# Reshaping a minibinder against a LuxR-related regulator from Runella

The surface covered by the binder was a largely hydrophobic patch, formed by several helices and an adjoining loop and edged with lysines and glutamates. It belonged to a LuxR C-terminal-related transcriptional regulator from Runella, shown here as what may be one domain.

Target sequence: MSLIISQKLLALGAQHPAGKPELIQSLAMLTKQEIIVLIHLADDLTAAEIAKAMRIKPKSVANYKDRIADKLYLGGCRALRRFAIQQQEFLHLLKKEMIK

Starting sequence of the 85-residue minibinder: SAEVLREMRRLVDEAIKEVTSPALKTTLRDLLATAISIVAEAEEAEEAAEEAGEVDPDGPSFEDTEEWVLLMLKAEVSLVKKADQ

Computed backbone of the complex, before any changes:
Amino acid sequence: MSLIISQKLLALGAQHPAGKPELIQSLAMLTKQEIIVLIHLADDLTAAEIAKAMRIKPKSVANYKDRIADKLYLGGCRALRRFAIQQQEFLHLLKKEMIK
Amino acid sequence: SAEVLREMRRLVDEAIKEVTSPALKTTLRDLLATAISIVAEAEEAEEAAEEAGEVDPDGPSFEDTEEWVLLMLKAEVSLVKKADQ
């Protein structure tokens, strides 16, 4: 189960970006704070920069990254960062909707 | 809720009329079907948790999940419209 989901998420990164139902499915499991961390990762911020931007401890950023990677079945921080960057346009549009 | 489901349908139906690509129209239908399915599963899960007395007061509510799915659907629809341009 989890390997299949992880392979689908990586494949989404390789596909043309428009309209990915599986992306909604995966991200529906994340909290608002986890999405904010993902948005910062998409902007290629370091853990220290994210901690400063969110006014939280660097350890808290690490905990968020671990929880996100676990929920998305991604292996490690580089896979998570790669995923976030690949979904940057979607995450920025989602941020815009969140502010409204 | 019936209101959120109607908004999801309205959003996608309007986008289908606007988009010219048949493949992107199919993508929009898949997005709507997926969004509806996620909301239905979340509602069933919350009802089951309530019956079992296992509700996590710190966990996301059905309404929170419903709102998230709508926001994500809006973002995906925006991407589909841009790809059609």
């Amino acid at each position: 189960m989890s390997l299949i989901i992880s392979q689908k998420l990586l494949a989404l990164g390789a596909q043309h970006p428009a309209g990915k139902p599986e992306l909604i499915q995966s991200l529906a499991m994340l909290t608002k704070q986890e999405i904010i961390v993902l948005i910062h990762l998409a902007d290629d911020l370091t853990a220290a920069e994210i901690a400063k931007a969110m006014r939280i401890k660097p350890k808290s950023v690490a905990n968020y990254k671990d929880r996100i990677a676990d929920k998305l079945y991604l292996g490690g921080c580089r896979a998570l960062r790669r995923f976030a960057i690949q979904q940057q346009e979607f995450l920025h549009l989602l941020k815009k909707e969140m502010i409204k | 809720s019936a209101e959120v489901l109607r908004e999801m349908r309205r959003l996608v139906d309007e986008a289908i009329k606007e988009v010219t690509s048949p493949a992107l129209k199919t993508t929009l239908r898949d997005l709507l079907a997926t969004a509806i399915s996620i909301v239905a599963e979340a509602e069933e899960a919350e009802e089951a948790a309530e019956e079992a007395g296992e509700v996590d007061p710190d966990g996301p509510s059905f309404e929170d999940t419903e709102e998230w799915v709508l926001l994500m659907l809006k973002a995906e629809v925006s991407l589909v419209k841009k790809a059609d341009q």

The binder's third helix supplied most of the starting contacts, with Met72 and Ala75 against the target's hydrophobic side chains, while its second helix lay along target Gly19 to Ala28. All structures and binding outcomes here were computed, and none was measured.

Each design was compared with the parent sequence, the best one up to that point. Residues belong to the binder unless marked as the target's.

## Design 1: methionine in place of Leu31, glycine in place of Ala75, arginine in place of Lys82

Predicted affinity after these mutations stood far below that of the parent sequence, and no reliable pose emerged. Leu31 had rested on target Gly19 and Pro21, Ala75 on target Phe90, Leu93 and Leu94, and Lys82 had formed a salt bridge with target Glu89. Glycine removes a methyl group and destabilizes helices, making it a plausible but unproven cause.

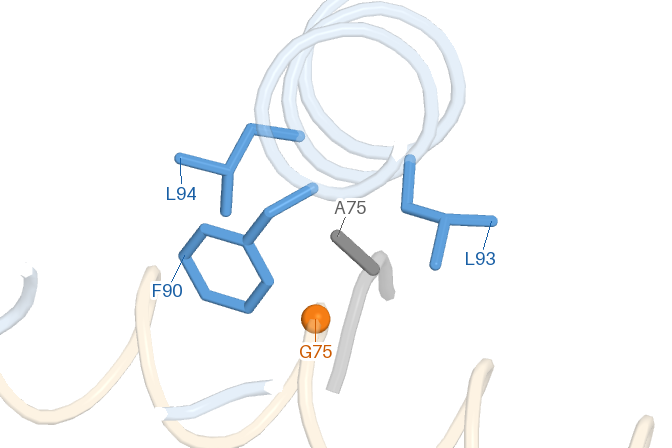
Glycine in place of Ala75 near target Phe90, Leu93 and Leu94, with the old side chain gray, the new orange and the target's residues blue. Dashes in these pictures mark polar contacts in a single prediction; the description keeps to bonds found in a majority of the models.

## Design 2: serine in place of Ala35, valine in place of Ile38

In the computational screen, this pair was predicted to strengthen binding. Ala35 had made no lasting contact, and serine only grazed target Ile24. Ile38 had touched target Ile24, Gln25 and Ala28, whereas valine kept only Gln25. The contacts did not explain the gain, although a smaller side chain may have let the helices settle more comfortably. Both mutations were carried forward.

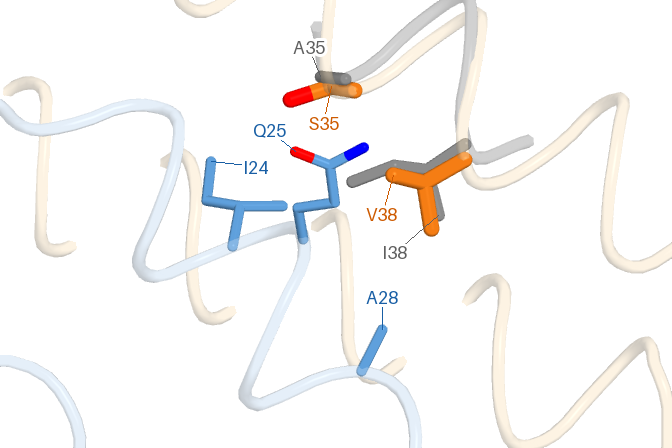
Valine in place of Ile38 and serine in place of Ala35, with target Ile24, Gln25 and Ala28.

## Design 3: phenylalanine in place of Leu71, tyrosine in place of Lys82

The model suggested that these mutations left affinity much lower than before, and it could not place the binder with confidence. Leu71 had lain against target Glu97 and Met98. Tyrosine lacks the positive charge with which Lys82 paired with target Glu89, but this design could not separate that loss from the added bulk at position 71.

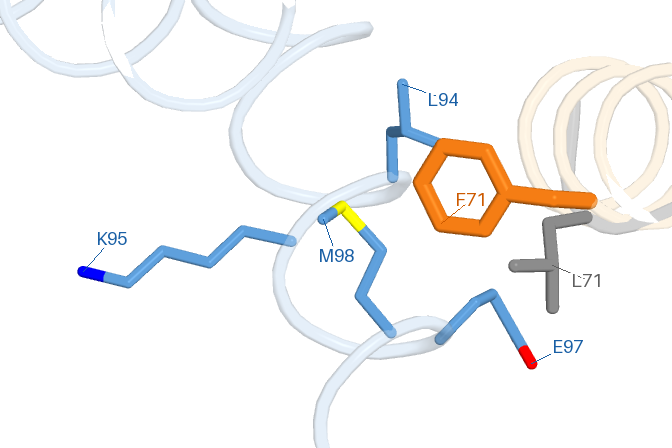
Phenylalanine in place of Leu71, laid onto the parent's pose, with target Leu94, Lys95, Glu97 and Met98.

## Design 4: lysine in place of Glu76, asparagine in place of Leu79

For this variant, predicted affinity fell steeply. Glu76 had hydrogen-bonded to the backbone of target Lys20. Lysine instead formed a salt bridge with target Glu22, while the polar Asn79 kept target Leu93 but lost Glu89 and Phe90. The binder shifted, and its second helix left target Gly19 and Pro21. The new salt bridge apparently could not repay these losses.

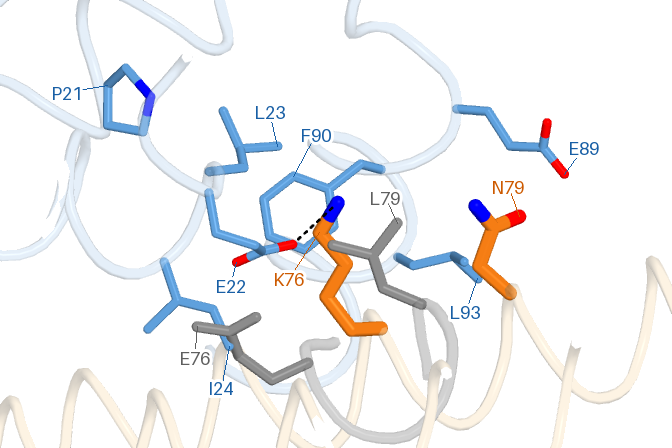
Lysine in place of Glu76 and asparagine in place of Leu79, near target Glu22, Ile24, Phe90 and Leu93.

## Design 5: alanine in place of Glu66, methionine in place of Trp68, glutamine in place of Glu76

Tighter binding was computed for this combination. Gln76 preserved the hydrogen bond to the target Lys20 backbone and the contacts with target Gly19, Ile24 and Phe90. Met68 covered target Lys32, Ile35 and Met98 as tryptophan had, giving up Leu94. Position 66 stayed clear of the target. A neutral amide may suit a partly hydrophobic site better than a carboxylate, though no mutation could be credited alone. All three joined the parent sequence.

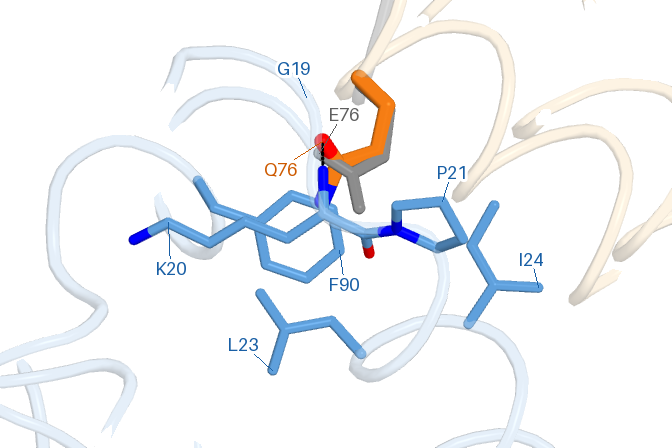
Glutamine in place of Glu76, with target Gly19, Lys20, Ile24 and Phe90.

## Design 6: glutamate in place of Leu31, isoleucine in place of Val38, serine in place of Thr65

Modelled affinity after these mutations stood below the parent's. Glu31 kept target Pro21 but lost Gly19, and Ser65 gave up a faint touch on target Ala28. Ile38 regained target Ile24 and Ala28, yet Thr27 and Thr34 came away from the target. A charge may fit poorly against the nonpolar glycine and proline, or isoleucine may have propped the helix away.

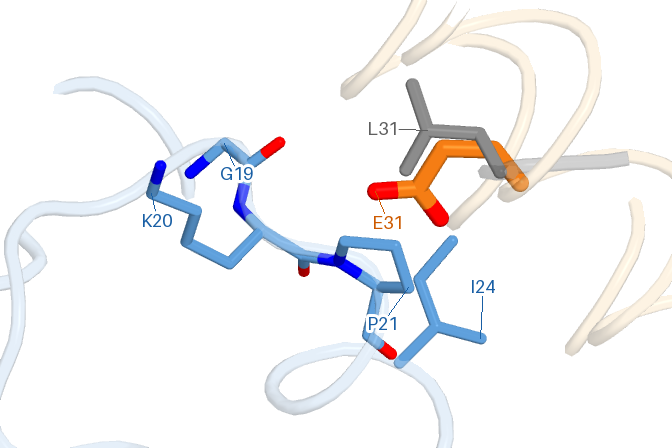
Glutamate in place of Leu31, with target Gly19, Lys20, Pro21 and Ile24.

## Design 7: isoleucine in place of Asp30, threonine in place of Leu31, leucine in place of Ser35

These mutations were predicted to weaken binding greatly. Ile30 and Leu35 turned glancing contacts into closer packing on target Pro21 and Ile24, respectively, and Glu67 gained a salt bridge to target Lys32. However, the shorter Thr31 lost target Gly19 and only brushed Pro21, while Thr27 and Thr34 lost those same partners. The added hydrophobic bulk seemed no substitute for the original fit.

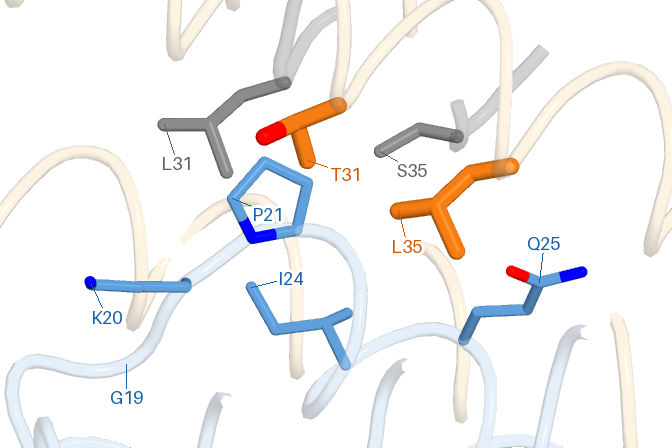
Threonine in place of Leu31 and leucine in place of Ser35, near target Gly19, Pro21 and Ile24.

## Design 8: leucine in place of Val38, glutamine in place of Asp58, leucine in place of Met72

The model put affinity lower than before. Leu72 reached the same target residues as methionine (Ile24, Leu27, Ala28, Phe90 and Leu94), Leu38 added target Ile24, and loop position 58 stayed out of contact. Gln76 lost its packing against target Lys20. The contacts offered little explanation, though branched leucine may fill the central pocket less well than flexible methionine.

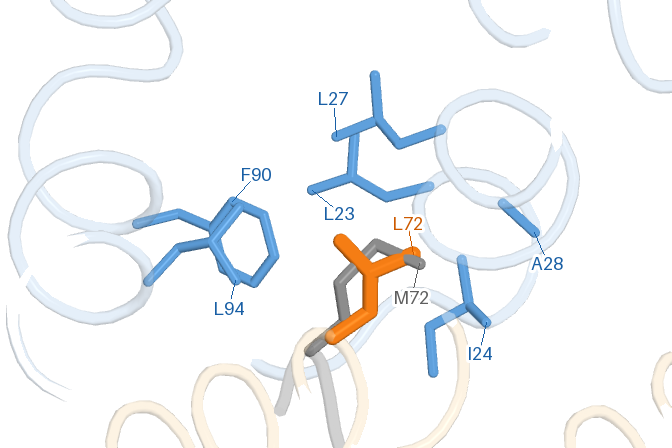
Leucine in place of Met72, among target Ile24, Leu27, Ala28, Phe90 and Leu94.

## Design 9: serine in place of Thr34, valine in place of Met68, valine in place of Leu79

For this variant, computed affinity dropped sharply. Ser34 lost target Pro21, Val68 kept target Ile35 but lost Lys32 and Met98, and Val79 left target Glu89, Phe90 and Leu93 for His16. Shortening three contacting side chains probably removed too much support, since the binder slid into a different pose.

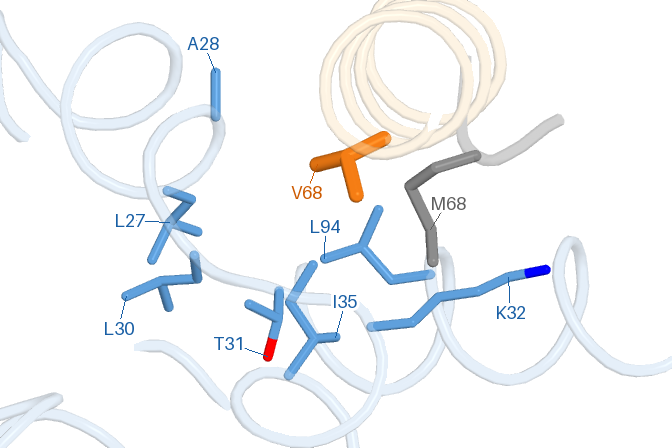
Valine in place of Met68, near target Ala28, Lys32 and Ile35.

## Design 10: aspartate in place of Gln76, proline in place of Val80

Much weaker binding was computed for this pair, and the pose moved. Asp76 still hydrogen-bonded to the target Lys20 backbone but no longer reached target Ile24 or Phe90, suggesting that the bond alone was insufficient. Pro80 lost valine's light touch on target Ala18 and Gly19, and proline may also have distorted the helix.

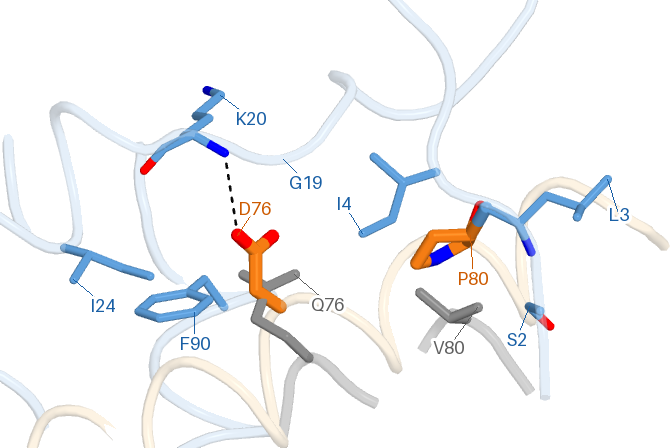
Aspartate in place of Gln76 and proline in place of Val80, near target Gly19, Lys20, Ile24 and Phe90.

## Design 11: arginine in place of Pro60, isoleucine in place of Val80

Predicted affinity after these mutations stood about level with the parent's. Arg60 kept proline's contact with target Thr31 and added hydrogen bonds to the backbone of target Ala28, Met29 and Leu30. Ile80 sat more firmly on target Ala18 and Gly19. Repulsion may have offset these gains, as Arg60 approached target Lys71, and Asp58, though paired with that lysine, neared target Glu34. The parent was retained.

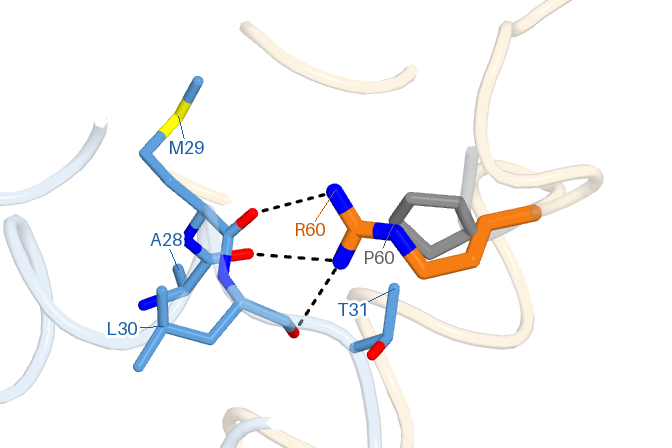
Arginine in place of Pro60, with target Ala28, Met29, Leu30 and Thr31.

## Design 12: serine in place of Met68, aspartate in place of Lys74, threonine in place of Ser78

The screen predicted that these mutations would weaken binding. Ser68 retained only a trace of contact with target Ile35, losing Lys32 and Met98. Asp74 put a negative charge beside target Glu97, where lysine had rested. Thr78 packed more closely on target Leu93, but this was probably outweighed by lost hydrophobic cover and charge repulsion.

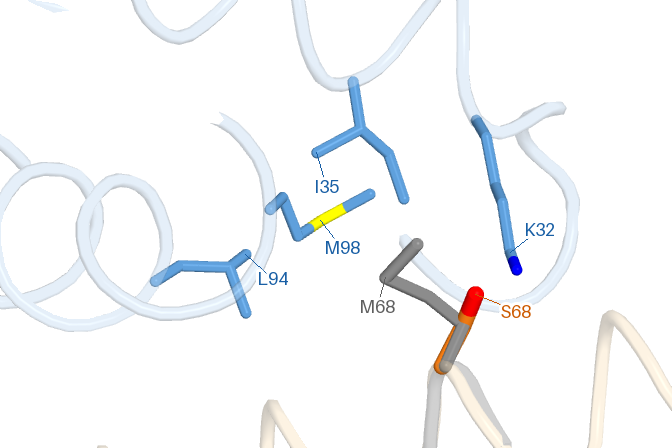
Serine in place of Met68, with target Lys32, Ile35, Leu94 and Met98.

## Design 13: isoleucine in place of Leu31, arginine in place of Met72

The model suggested far lower affinity than before and found no dependable pose. Met72 had occupied a pocket lined entirely by nonpolar target residues, where burying arginine's charge should be costly. That seemed the likelier cause, although isoleucine could also have disturbed the fit on target Gly19 and Pro21.

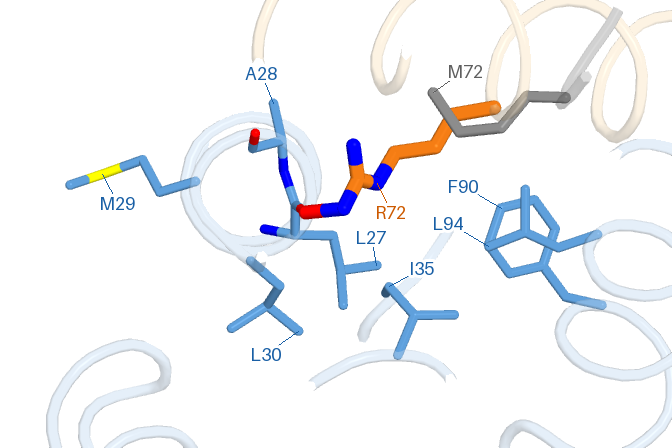
Arginine in place of Met72, near target Leu27, Ala28, Phe90 and Leu94.

## Design 14: tyrosine in place of Leu71, asparagine in place of Ala75

For this variant, predicted affinity fell a long way, and the binder's placement was uncertain. Ala75 had nestled against target Phe90, Leu93 and Leu94, a site that probably offered asparagine neither room nor hydrogen-bond partners. Tyrosine's extra bulk beside target Glu97 and Met98 may have contributed.

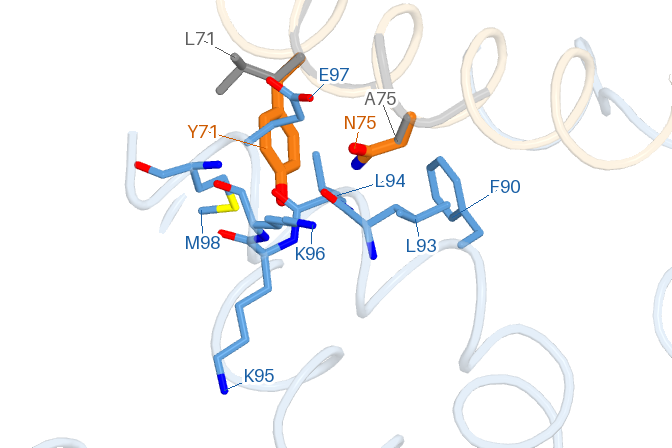
Tyrosine in place of Leu71 and asparagine in place of Ala75, laid onto the parent's pose near target Phe90, Leu93, Leu94, Glu97 and Met98.

## Design 15: glutamine in place of Met68, tyrosine in place of Met72, phenylalanine in place of Val80

Far weaker binding was computed for this set. Gln68 and Tyr72 hydrogen-bonded to the backbone of target Leu30 and Leu27, respectively, in a shifted pose. Gln68 lost methionine's packing, Tyr72 lost target Ile24, Ala28 and Phe90, and Phe80 made no lasting contact. The polar bonds appeared a poor exchange for hydrophobic fit.

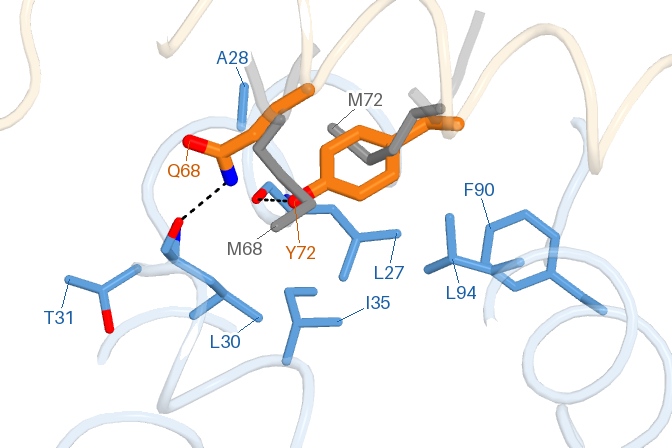
Tyrosine in place of Met72 and glutamine in place of Met68, near target Leu27, Leu30, Ile35 and Leu94.

## Design 16: phenylalanine in place of Leu71, histidine in place of Lys74

Modelled affinity after this pair roughly matched the parent's, and the parent was kept. Phe71 lay on target Glu97 and Met98 as leucine had, and His74 stayed against target Glu97. Position 71 could therefore accommodate a ring, which pointed to Tyr82 as the likelier problem in design 3, although the surrounding sequences differed.

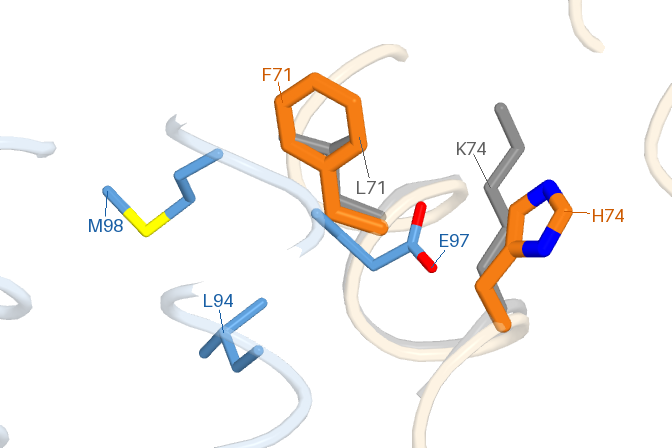
Phenylalanine in place of Leu71 and histidine in place of Lys74, with target Leu94, Glu97 and Met98.

## Design 17: leucine in place of Thr27, arginine in place of Ser35, tyrosine in place of Gln76

These mutations were predicted to weaken binding severely. Tyr76 lost glutamine's hydrogen bond and all its packing partners, meeting target Leu12 instead. Leu27 lost threonine's contact with target Gly19, while Arg35 leaned on target Ile24. The larger side chains may have crowded the interface, as the binder shifted and Leu31 and Thr34 left target Pro21.

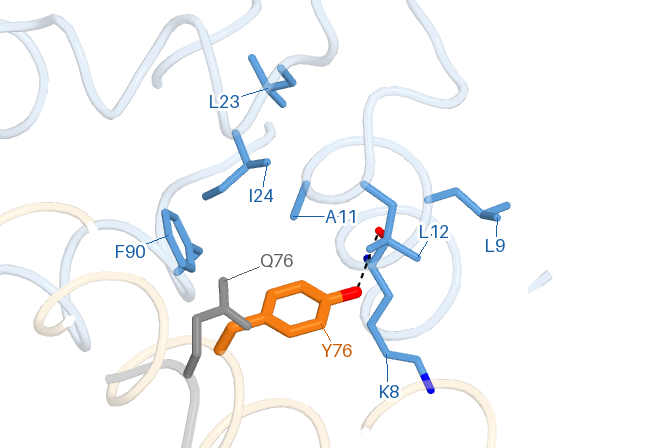
Tyrosine in place of Gln76, with target Leu12, Leu23, Ile24 and Phe90.

## The final sequence and the target's preferences

Design 5 was the best overall, with a confidently modelled interface and predicted binding far stronger than at the start. It carried Ser35, Val38, Ala66, Met68 and Gln76.

Final sequence: SAEVLREMRRLVDEAIKEVTSPALKTTLRDLLATSISVVAEAEEAEEAAEEAGEVDPDGPSFEDTAEMVLLMLKAQVSLVKKADQ

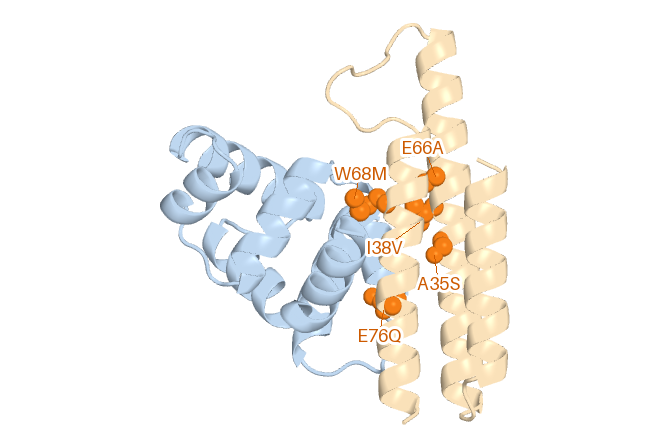
The final complex, with the target pale blue, the binder pale orange and the side chains that differ from the start as orange spheres.

Because mutations always came in groups, preferences at single positions remained inferences. The predictions favored a nonpolar core on the third helix: flexible methionine at 72 in the pocket around target Leu27, Phe90 and Leu94, small alanine at 75, and long hydrophobic side chains at 68 and 79. Position 76 did best with glutamine, which could both hydrogen-bond to the target Lys20 backbone and reach target Ile24 and Phe90.

Around this core, the predictions favored Thr27, Leu31 and Thr34 against target Gly19 and Pro21, small residues at 35 and 38, and Lys82 paired with target Glu89. Positions 60, 71, 74 and 80 tolerated some change. The model disfavored designs with charged or bulky polar groups in the central pocket, shortened hydrophobic side chains, glycine or proline in the third helix, or an acid beside target Glu97. New hydrogen bonds and salt bridges did not rescue predicted binding once the hydrophobic fit was lost.